Engineer: The target is a bacterial rhodanese-like domain-containing protein, with this sequence: MNFVKNLTLSQVNSMIETLIQEMNLDQVYQAFQTPPENTVFLDIRRPEEWAEGVIPGAETIRLNNLNQVLEKLDKSKTYIVICRSGFRSEIACQEMAEAGFKNLFNFADGMLAWYEKGYPTAQVNT

The starting minibinder is: MVKEAIRELYARFKRGEVTYDQFIEEFFSILQDPRAEEMLRGMFERVRGKGDAALRIFIEDLYLAFV

In silico complex, binder last:
Amino acid sequence: MNFVKNLTLSQVNSMIETLIQEMNLDQVYQAFQTPPENTVFLDIRRPEEWAEGVIPGAETIRLNNLNQVLEKLDKSKTYIVICRSGFRSEIACQEMAEAGFKNLFNFADGMLAWYEKGYPTAQVNT
Amino acid sequence: MVKEAIRELYARFKRGEVTYDQFIEEFFSILQDPRAEEMLRGMFERVRGKGDAALRIFIEDLYLAFV
Repeated sequence: MNFVKNLTLSQVNSMIETLIQEMNLDQVYQAFQTPPENTVFLDIRRPEEWAEGVIPGAETIRLNNLNQVLEKLDKSKTYIVICRSGFRSEIACQEMAEAGFKNLFNFADGMLAWYEKGYPTAQVNT
Repeated sequence: MVKEAIRELYARFKRGEVTYDQFIEEFFSILQDPRAEEMLRGMFERVRGKGDAALRIFIEDLYLAFV
């Protein structure tokens, strides 16, 4: 008997929410300056938004395509998930947690805060 | 369908024709996804406490996520 398969939608959502942690601007900037081992910065915005600049070294996978490529991502790594404001990245974290990712951080302040602070950005090569 | 209805709803929001509460209720009516609705409603209520600027950003990000 698989106990997990008998949970309600509310119980599953609650368990998934406990797997996702939030990071503020200062915490993400510290991780950028001194990257922890096995940590990926994942920008899930739209391509036109990447054109304005991404956190240097970030991987780029738009939210709408994320489910299609989850099996190709290393689920043992830590992901700091990034969007404009933290809201779309929270959705992305939910999808990743449901897919078995264990070490998820949502950048709650988003690229809006990163840009406002004037922190470094890089261009995505297409 | 769903994306076209959300585009029209967002256009009405940008024109000032719907409130934040009206947008959210119409958005969930269009989406018809109870699991997504549960999560997004929780997010909306958290953002409501941060004021109008944060709510506007949240509405824009809903549009960007689902369109």

Analyst: All structures and outcomes here are computed, so each verdict comes from a predicted complex rather than a measurement.

Engineer: Rank the binder's Leu64 to Glu against the starting design. Which is predicted to bind more strongly?

Analyst: The starting design. Leu64, in the binder's fourth helix, rests against the target's Arg46 and Arg88. Glutamate keeps those contacts and forms a salt bridge with that Arg46, but the position's backbone hydrogen bond to it disappears, as does the one from binder Ile57 to target Arg84. The arginines' hydrocarbon stems may suit a nonpolar neighbor better.

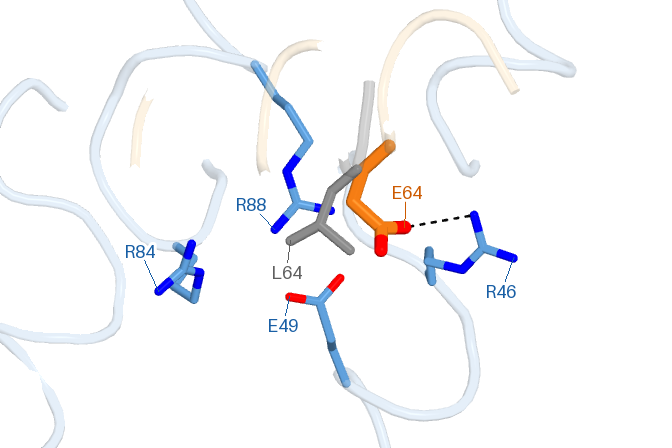
Leu64 to Glu beside the target's Arg46, Arg84 and Arg88, with the old side chain gray, the new one orange and target residues blue. Only one of the repeated predictions is pictured each time, with dashes for its possible hydrogen bonds; the text goes by what most predictions agree on, which may be fewer bonds.

Engineer: Is the binder's Arg35 to Ile an upgrade or a downgrade?

Analyst: A predicted downgrade. From the third helix, Arg35 touches the target's Leu9, hydrogen-bonds to Asn13 and pairs with Glu98. Isoleucine retains only the Leu9 contact, so losing the polar interactions is the likely cost.

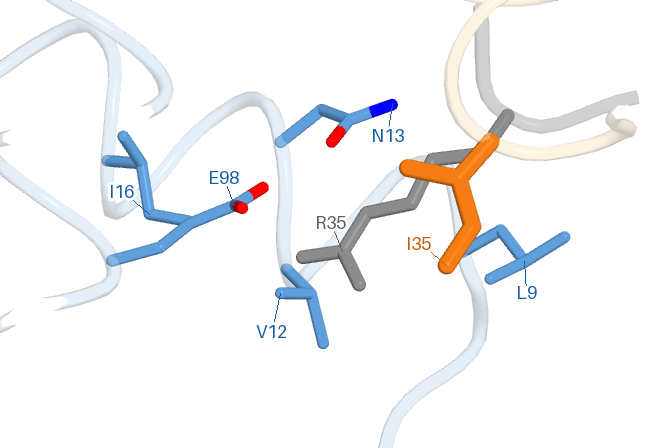
Arg35 to Ile near the target's Leu9, Asn13 and Glu98.

Engineer: Does Ala54 to Arg undermine what the binder already does well?

Analyst: No, it is predicted to build on it. Ala54, in the fourth helix, hardly reaches the target's Phe87. Arginine lies against that ring, and binder Asp61 gains packing with target Arg88. The longer side chain probably helps by covering more of the aromatic surface. Arg54 is carried forward.

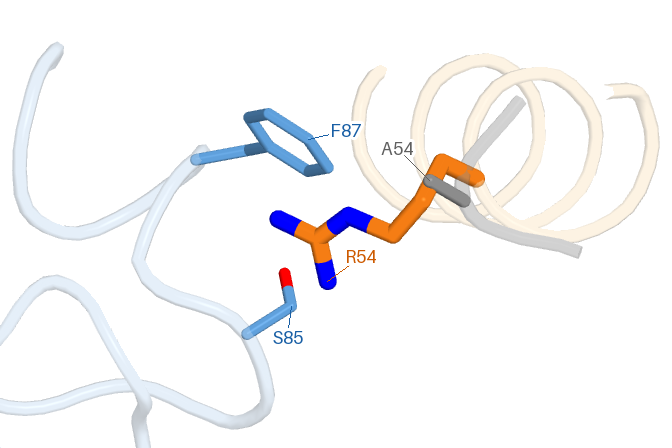
Ala54 to Arg with the target's Ser85 and Phe87.

Engineer: Does the binder's Phe58 to Met mutant bind less well than the best design so far?

Analyst: Yes, less well in the prediction. Both side chains contact the target's Phe87 from the fourth helix, and binder Met39 even gains contact with target Glu90. The contacts don't explain the drop, though a rigid ring may fit Phe87 better than a flexible chain.

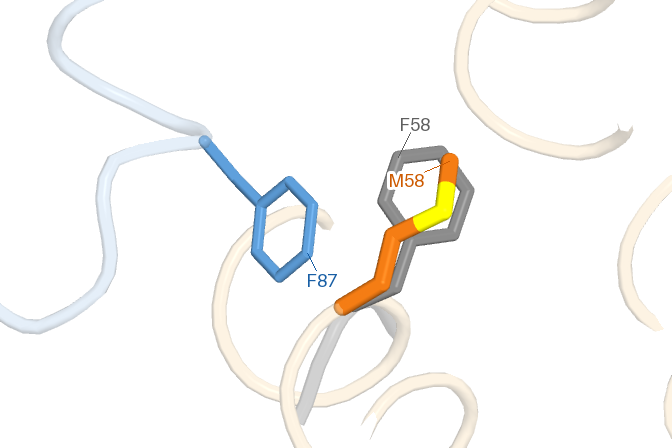
Phe58 to Met next to the target's Phe87.

Engineer: If we change the binder's Ala65 to Gly, do we lose affinity?

Analyst: Yes, predicted affinity falls. Ala65, late in the fourth helix, sits against the target's Arg88, which glycine only grazes. Binder Asp61 also loses its packing on Arg88, and binder Glu38 its packing on target Ser10. Alanine's methyl group probably supplies a close fit while steadying the helix.

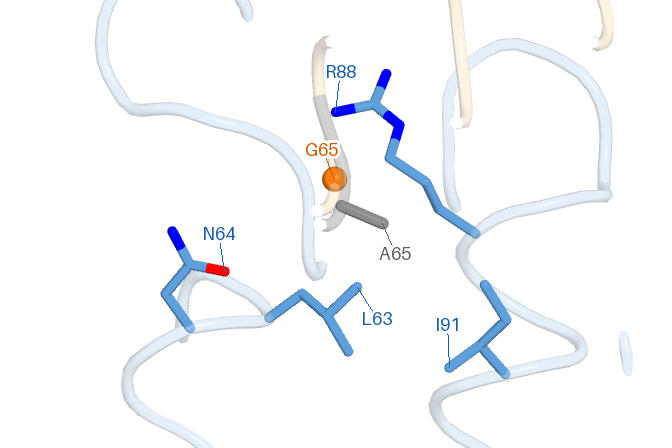
Ala65 to Gly among the target's Leu63, Asn64, Arg88 and Ile91.

Engineer: How does the binder's Ala65 to Glu rank against the best design so far?

Analyst: The best design so far is predicted to bind much more strongly. Glutamate forms a salt bridge with the target's Arg88 and reaches its Leu63. Other contacts shift, with binder Leu40 leaving target Ile91 and binder Glu38 leaving target Ser10. The site may be too cramped for this side chain, despite the complementary charge.

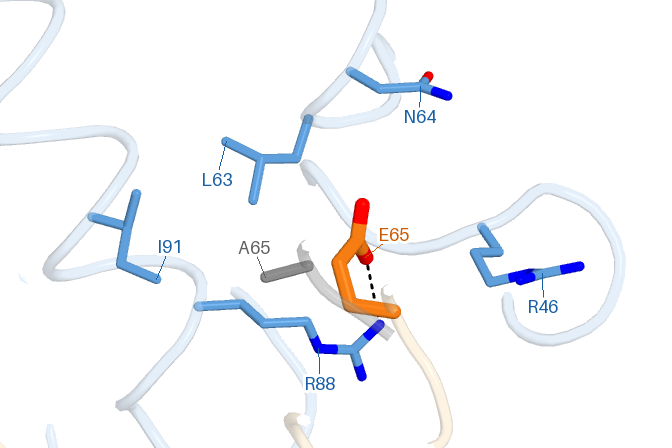
Ala65 to Glu with the target's Leu63, Arg88 and Ile91.

Engineer: Would the binder's Tyr63 to Phe be an upgrade or a downgrade?

Analyst: Neither; it is predicted to be a sideways move. Both rings, on the fourth helix, only brush the target's Arg46, so the hydroxyl appears to add little. Tyr63 stays.

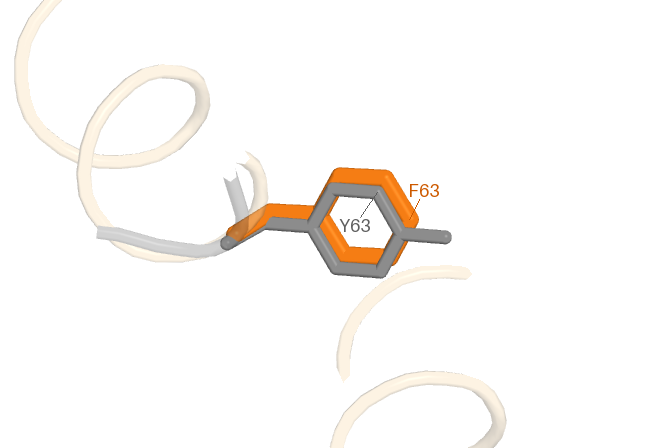
Tyr63 to Phe, with no target residue close enough to be drawn.

Engineer: Does the binder's Ala65 to Leu undermine the best design so far?

Analyst: Yes, the prediction says it does. Alanine's packing on the target's Arg88 gives way to glancing contacts with Leu63, Asn64, Arg88 and Ile91. Binder Ile57 gains contact with target Leu112, but binder Leu64 loses its backbone hydrogen bond to target Arg46. Extra bulk seems to fit poorly even when nonpolar.

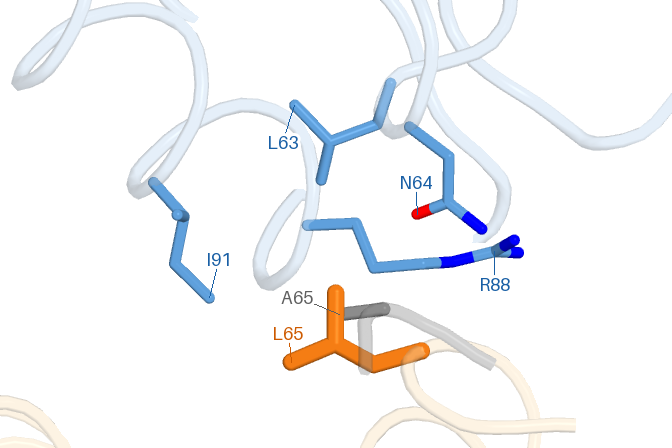
Ala65 to Leu amid the target's Leu63, Asn64, Arg88 and Ile91.

Engineer: Does the binder's Leu64 to Gln mutant bind less well?

Analyst: Yes, its predicted binding is weaker. Glutamine preserves the packing on the target's Arg46 and Arg88, and the backbone hydrogen bond too, so no lost contact accounts for it. Since glutamate also fares worse, I infer a preference for a nonpolar side chain here.

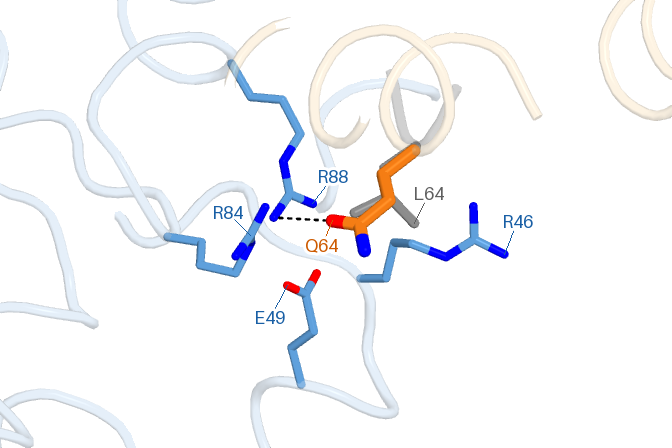
Leu64 to Gln near the target's Arg46 and Arg88.

Engineer: Do we lose affinity with the binder's Val67 to Thr?

Analyst: No, we are predicted to gain it. Val67, the last residue, lies just beyond the fourth helix and scarcely touches the target's Arg46 and Asn64. Threonine is similar in shape but carries a hydroxyl, and it hydrogen-bonds to that arginine, which probably explains the gain. Thr67 joins Arg54 in the best design so far.

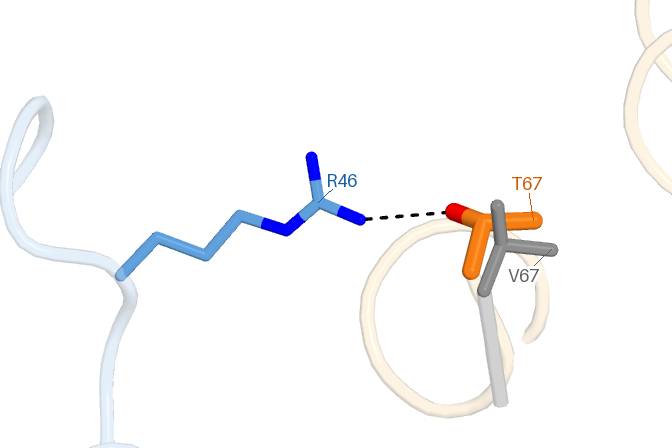
Val67 to Thr beside the target's Arg46.

Engineer: Compare the binder's Met39 to Leu with that design. Which binds more strongly?

Analyst: Neither; they look equivalent in the prediction. Both residues pack from the third helix onto the target's Ile91 and Gln94, so either nonpolar chain seems adequate. Binder Glu38 loses its hydrogen bond to target Asn13 without evident cost. Met39 stays.

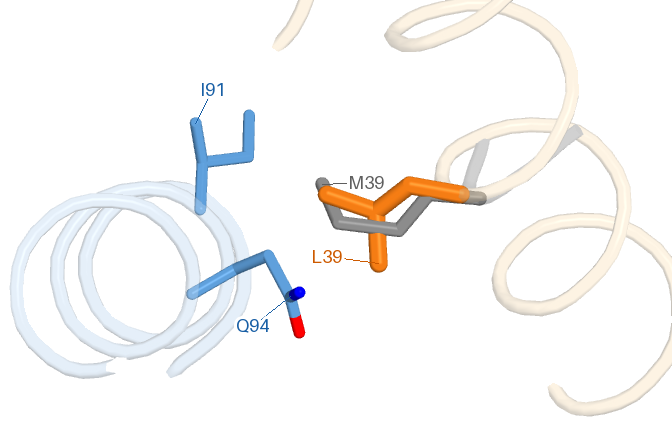
Met39 to Leu against the target's Ile91 and Gln94.

Engineer: Is the binder's Ala65 to Phe a step up or down?

Analyst: A large step down, as modelled. The ring reaches the target's Phe87 and Ile91 as well as Arg88, but the pose shifts. Binder Leu40 trades Ile91 for Phe87, binder Val47 loses Phe87, and binder Arg54 bonds to the target's Ala108 backbone and Asp109. Making room for the ring apparently costs more than the new contacts return.

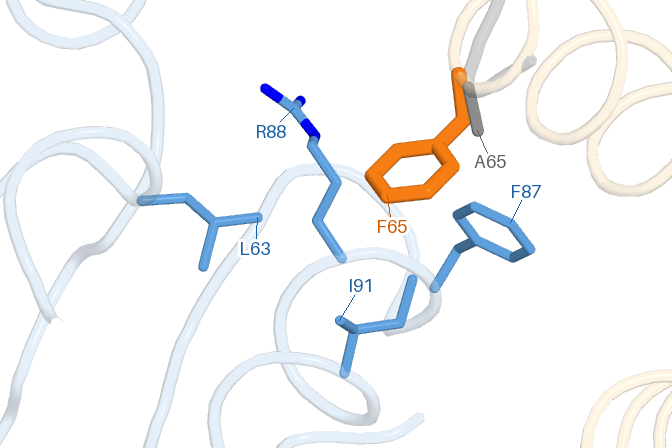
Ala65 to Phe near the target's Phe87, Arg88 and Ile91, with the old binder laid onto the new pose.

Engineer: Does the binder's Glu38 to Ala undermine the interface?

Analyst: No, its predicted binding keeps pace. Glu38, in the third helix, hydrogen-bonds to the target's Ser10 and Asn13, while alanine barely reaches Asn13. Those bonds seem dispensable, perhaps because water is an equally good partner. The substitution isn't carried forward.

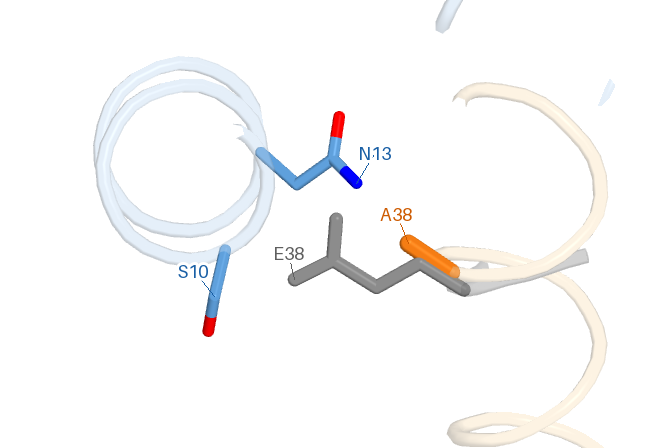
Glu38 to Ala with the target's Ser10 and Asn13.

Engineer: Does the binder's Asp61 to Thr mutant bind less well than the best design so far?

Analyst: Yes, it is predicted to bind far less well. From the fourth helix, Asp61 forms salt bridges with the target's Arg84 and Arg88, hydrogen-bonds to Ser85 and packs against Phe87 and Arg88. The mutant cannot be placed reliably on the target, so its contacts are unknown. Uncharged threonine presumably cannot replace a carboxylate that anchors this positive patch.

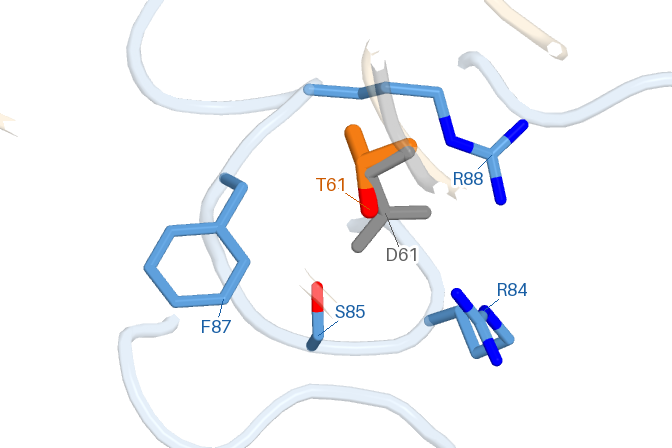
Asp61 to Thr, laid onto the earlier design's pose, with the target's Arg84, Ser85, Phe87 and Arg88.

Engineer: Does the binder's Val47 to Gly cost us affinity?

Analyst: Yes, computed affinity drops. Val47 packs from the third helix onto the target's Phe87, whereas glycine makes no lasting contact. Binder Arg54 gains a hydrogen bond to the backbone of target Ala108, but that apparently cannot offset the lost packing and perhaps a looser helix.

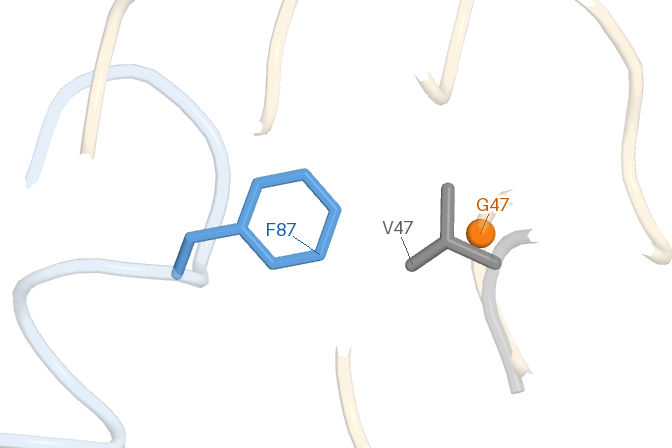
Val47 to Gly by the target's Phe87.

Engineer: Which comes out ahead, the binder's Ala65 to His or the best design so far?

Analyst: The best design so far, by a wide predicted margin. Histidine adds the target's Leu63 and Ile91 to alanine's Arg88 contact, but binder Ile57 loses its backbone hydrogen bond to target Arg84. Again, a larger residue seems to disturb how the helix sits.

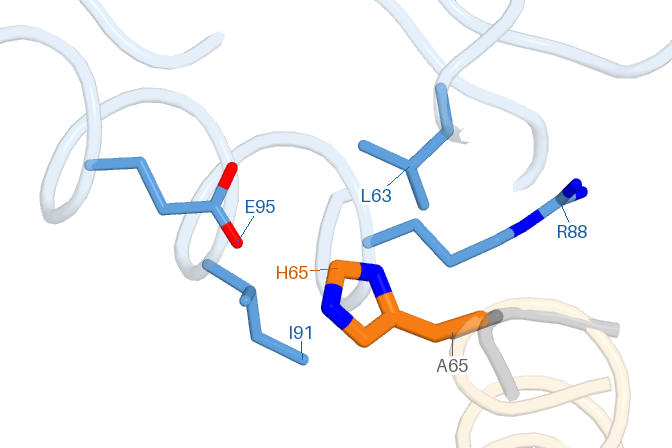
Ala65 to His among the target's Leu63, Arg88 and Ile91.

Engineer: Is the binder's Leu40 to Tyr an upgrade or a downgrade?

Analyst: A large predicted downgrade. Both residues contact the target's Ile91 from the third helix. With tyrosine, however, the backbone hydrogen bonds from binder Ile57 to target Arg84 and from binder Leu64 to target Arg46 disappear. The bigger ring may push the neighboring fourth helix out of position.

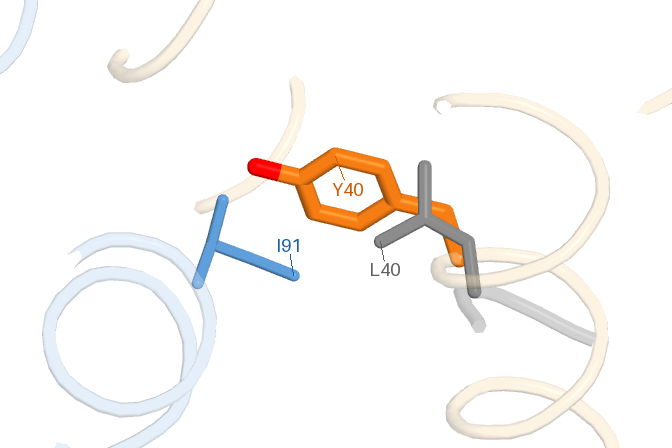
Leu40 to Tyr against the target's Ile91.

Engineer: Does the binder's Val47 to Thr undermine what already works?

Analyst: No, it holds level in the prediction. Threonine has valine's branched shape and keeps the contact with the target's Phe87. Set beside glycine, this suggests that filling the space matters more than being wholly nonpolar. Val47 stays.

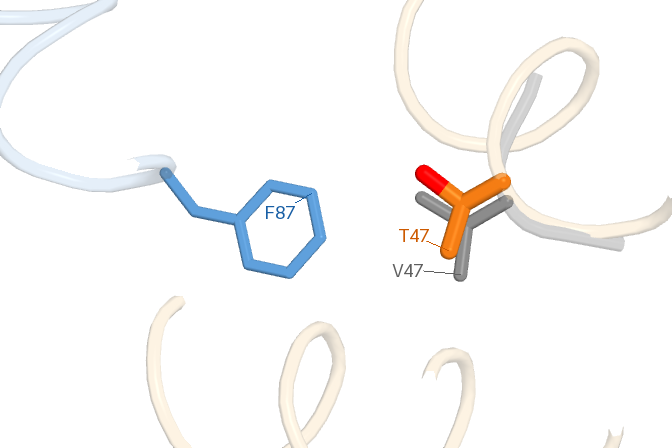
Val47 to Thr next to the target's Phe87.

Engineer: Does the binder's Ala65 to Ile mutant bind less well?

Analyst: Yes, much less well by prediction. Isoleucine still packs on the target's Arg88. Only the bond from binder Glu38 to target Asn13 goes, and that looks dispensable, so the contacts don't explain the loss. Crowding is plausible, given how the other large residues fare here.

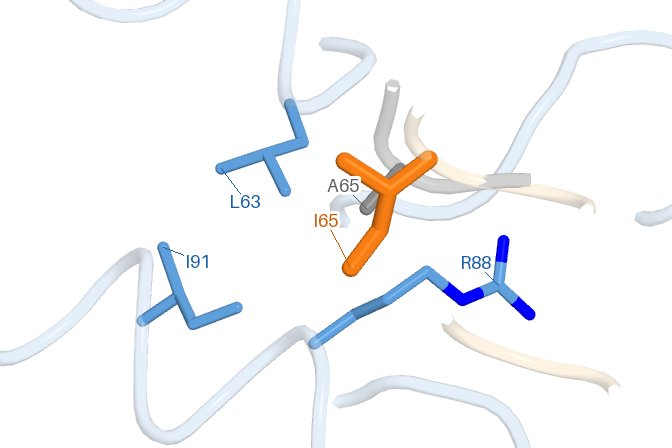
Ala65 to Ile with the target's Leu63, Arg88 and Ile91.

Engineer: Which design is best overall?

Analyst: The one combining Ala54 to Arg with Val67 to Thr. It is predicted to bind far better than the start, with a confidently modelled interface in which Arg54 also hydrogen-bonds to the backbone of target Ser85. Its sequence is: MVKEAIRELYARFKRGEVTYDQFIEEFFSILQDPRAEEMLRGMFERVRGKGDARLRIFIEDLYLAFT

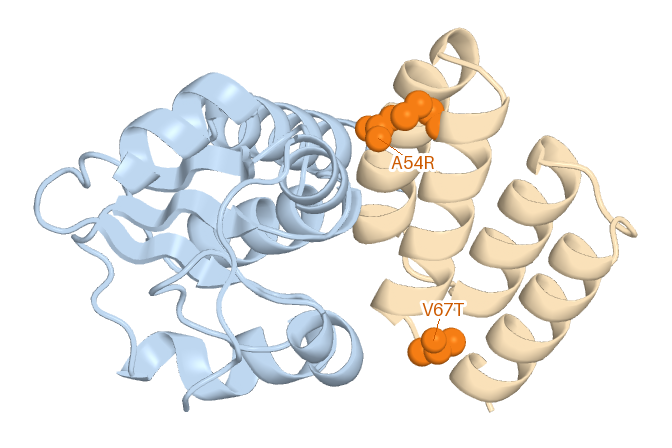
The whole final complex, with the target pale blue, the binder pale orange and the side chains that differ from the start as orange spheres.

Engineer: So what does this target want from a binder?

Analyst: The predictions favor a carboxylate at binder position 61, facing the target's Arg84, Ser85 and Arg88. Binder Glu60 also pairs with Arg84, though it is never varied. Around the target's Phe87, they favor an aromatic ring at binder position 58, arginine's reach at 54, and valine or threonine at 47. Against the target's Ile91, they favor leucine at 40 and methionine or leucine at 39.

Near the target's Arg46, nonpolar leucine is preferred at binder position 64 and hydrogen-bonding threonine at 67. Binder Arg35 is worth keeping opposite the target's Glu98, while binder positions 38 and 63 tolerate the changes tried.

Position 65 favors alanine over everything else tried, smaller or larger. The predictions also argue against tyrosine at 40, glycine at 47, and placing glutamate at 64 or 65 simply because a target arginine is close. At those two sites, fit appears to matter more than a new salt bridge.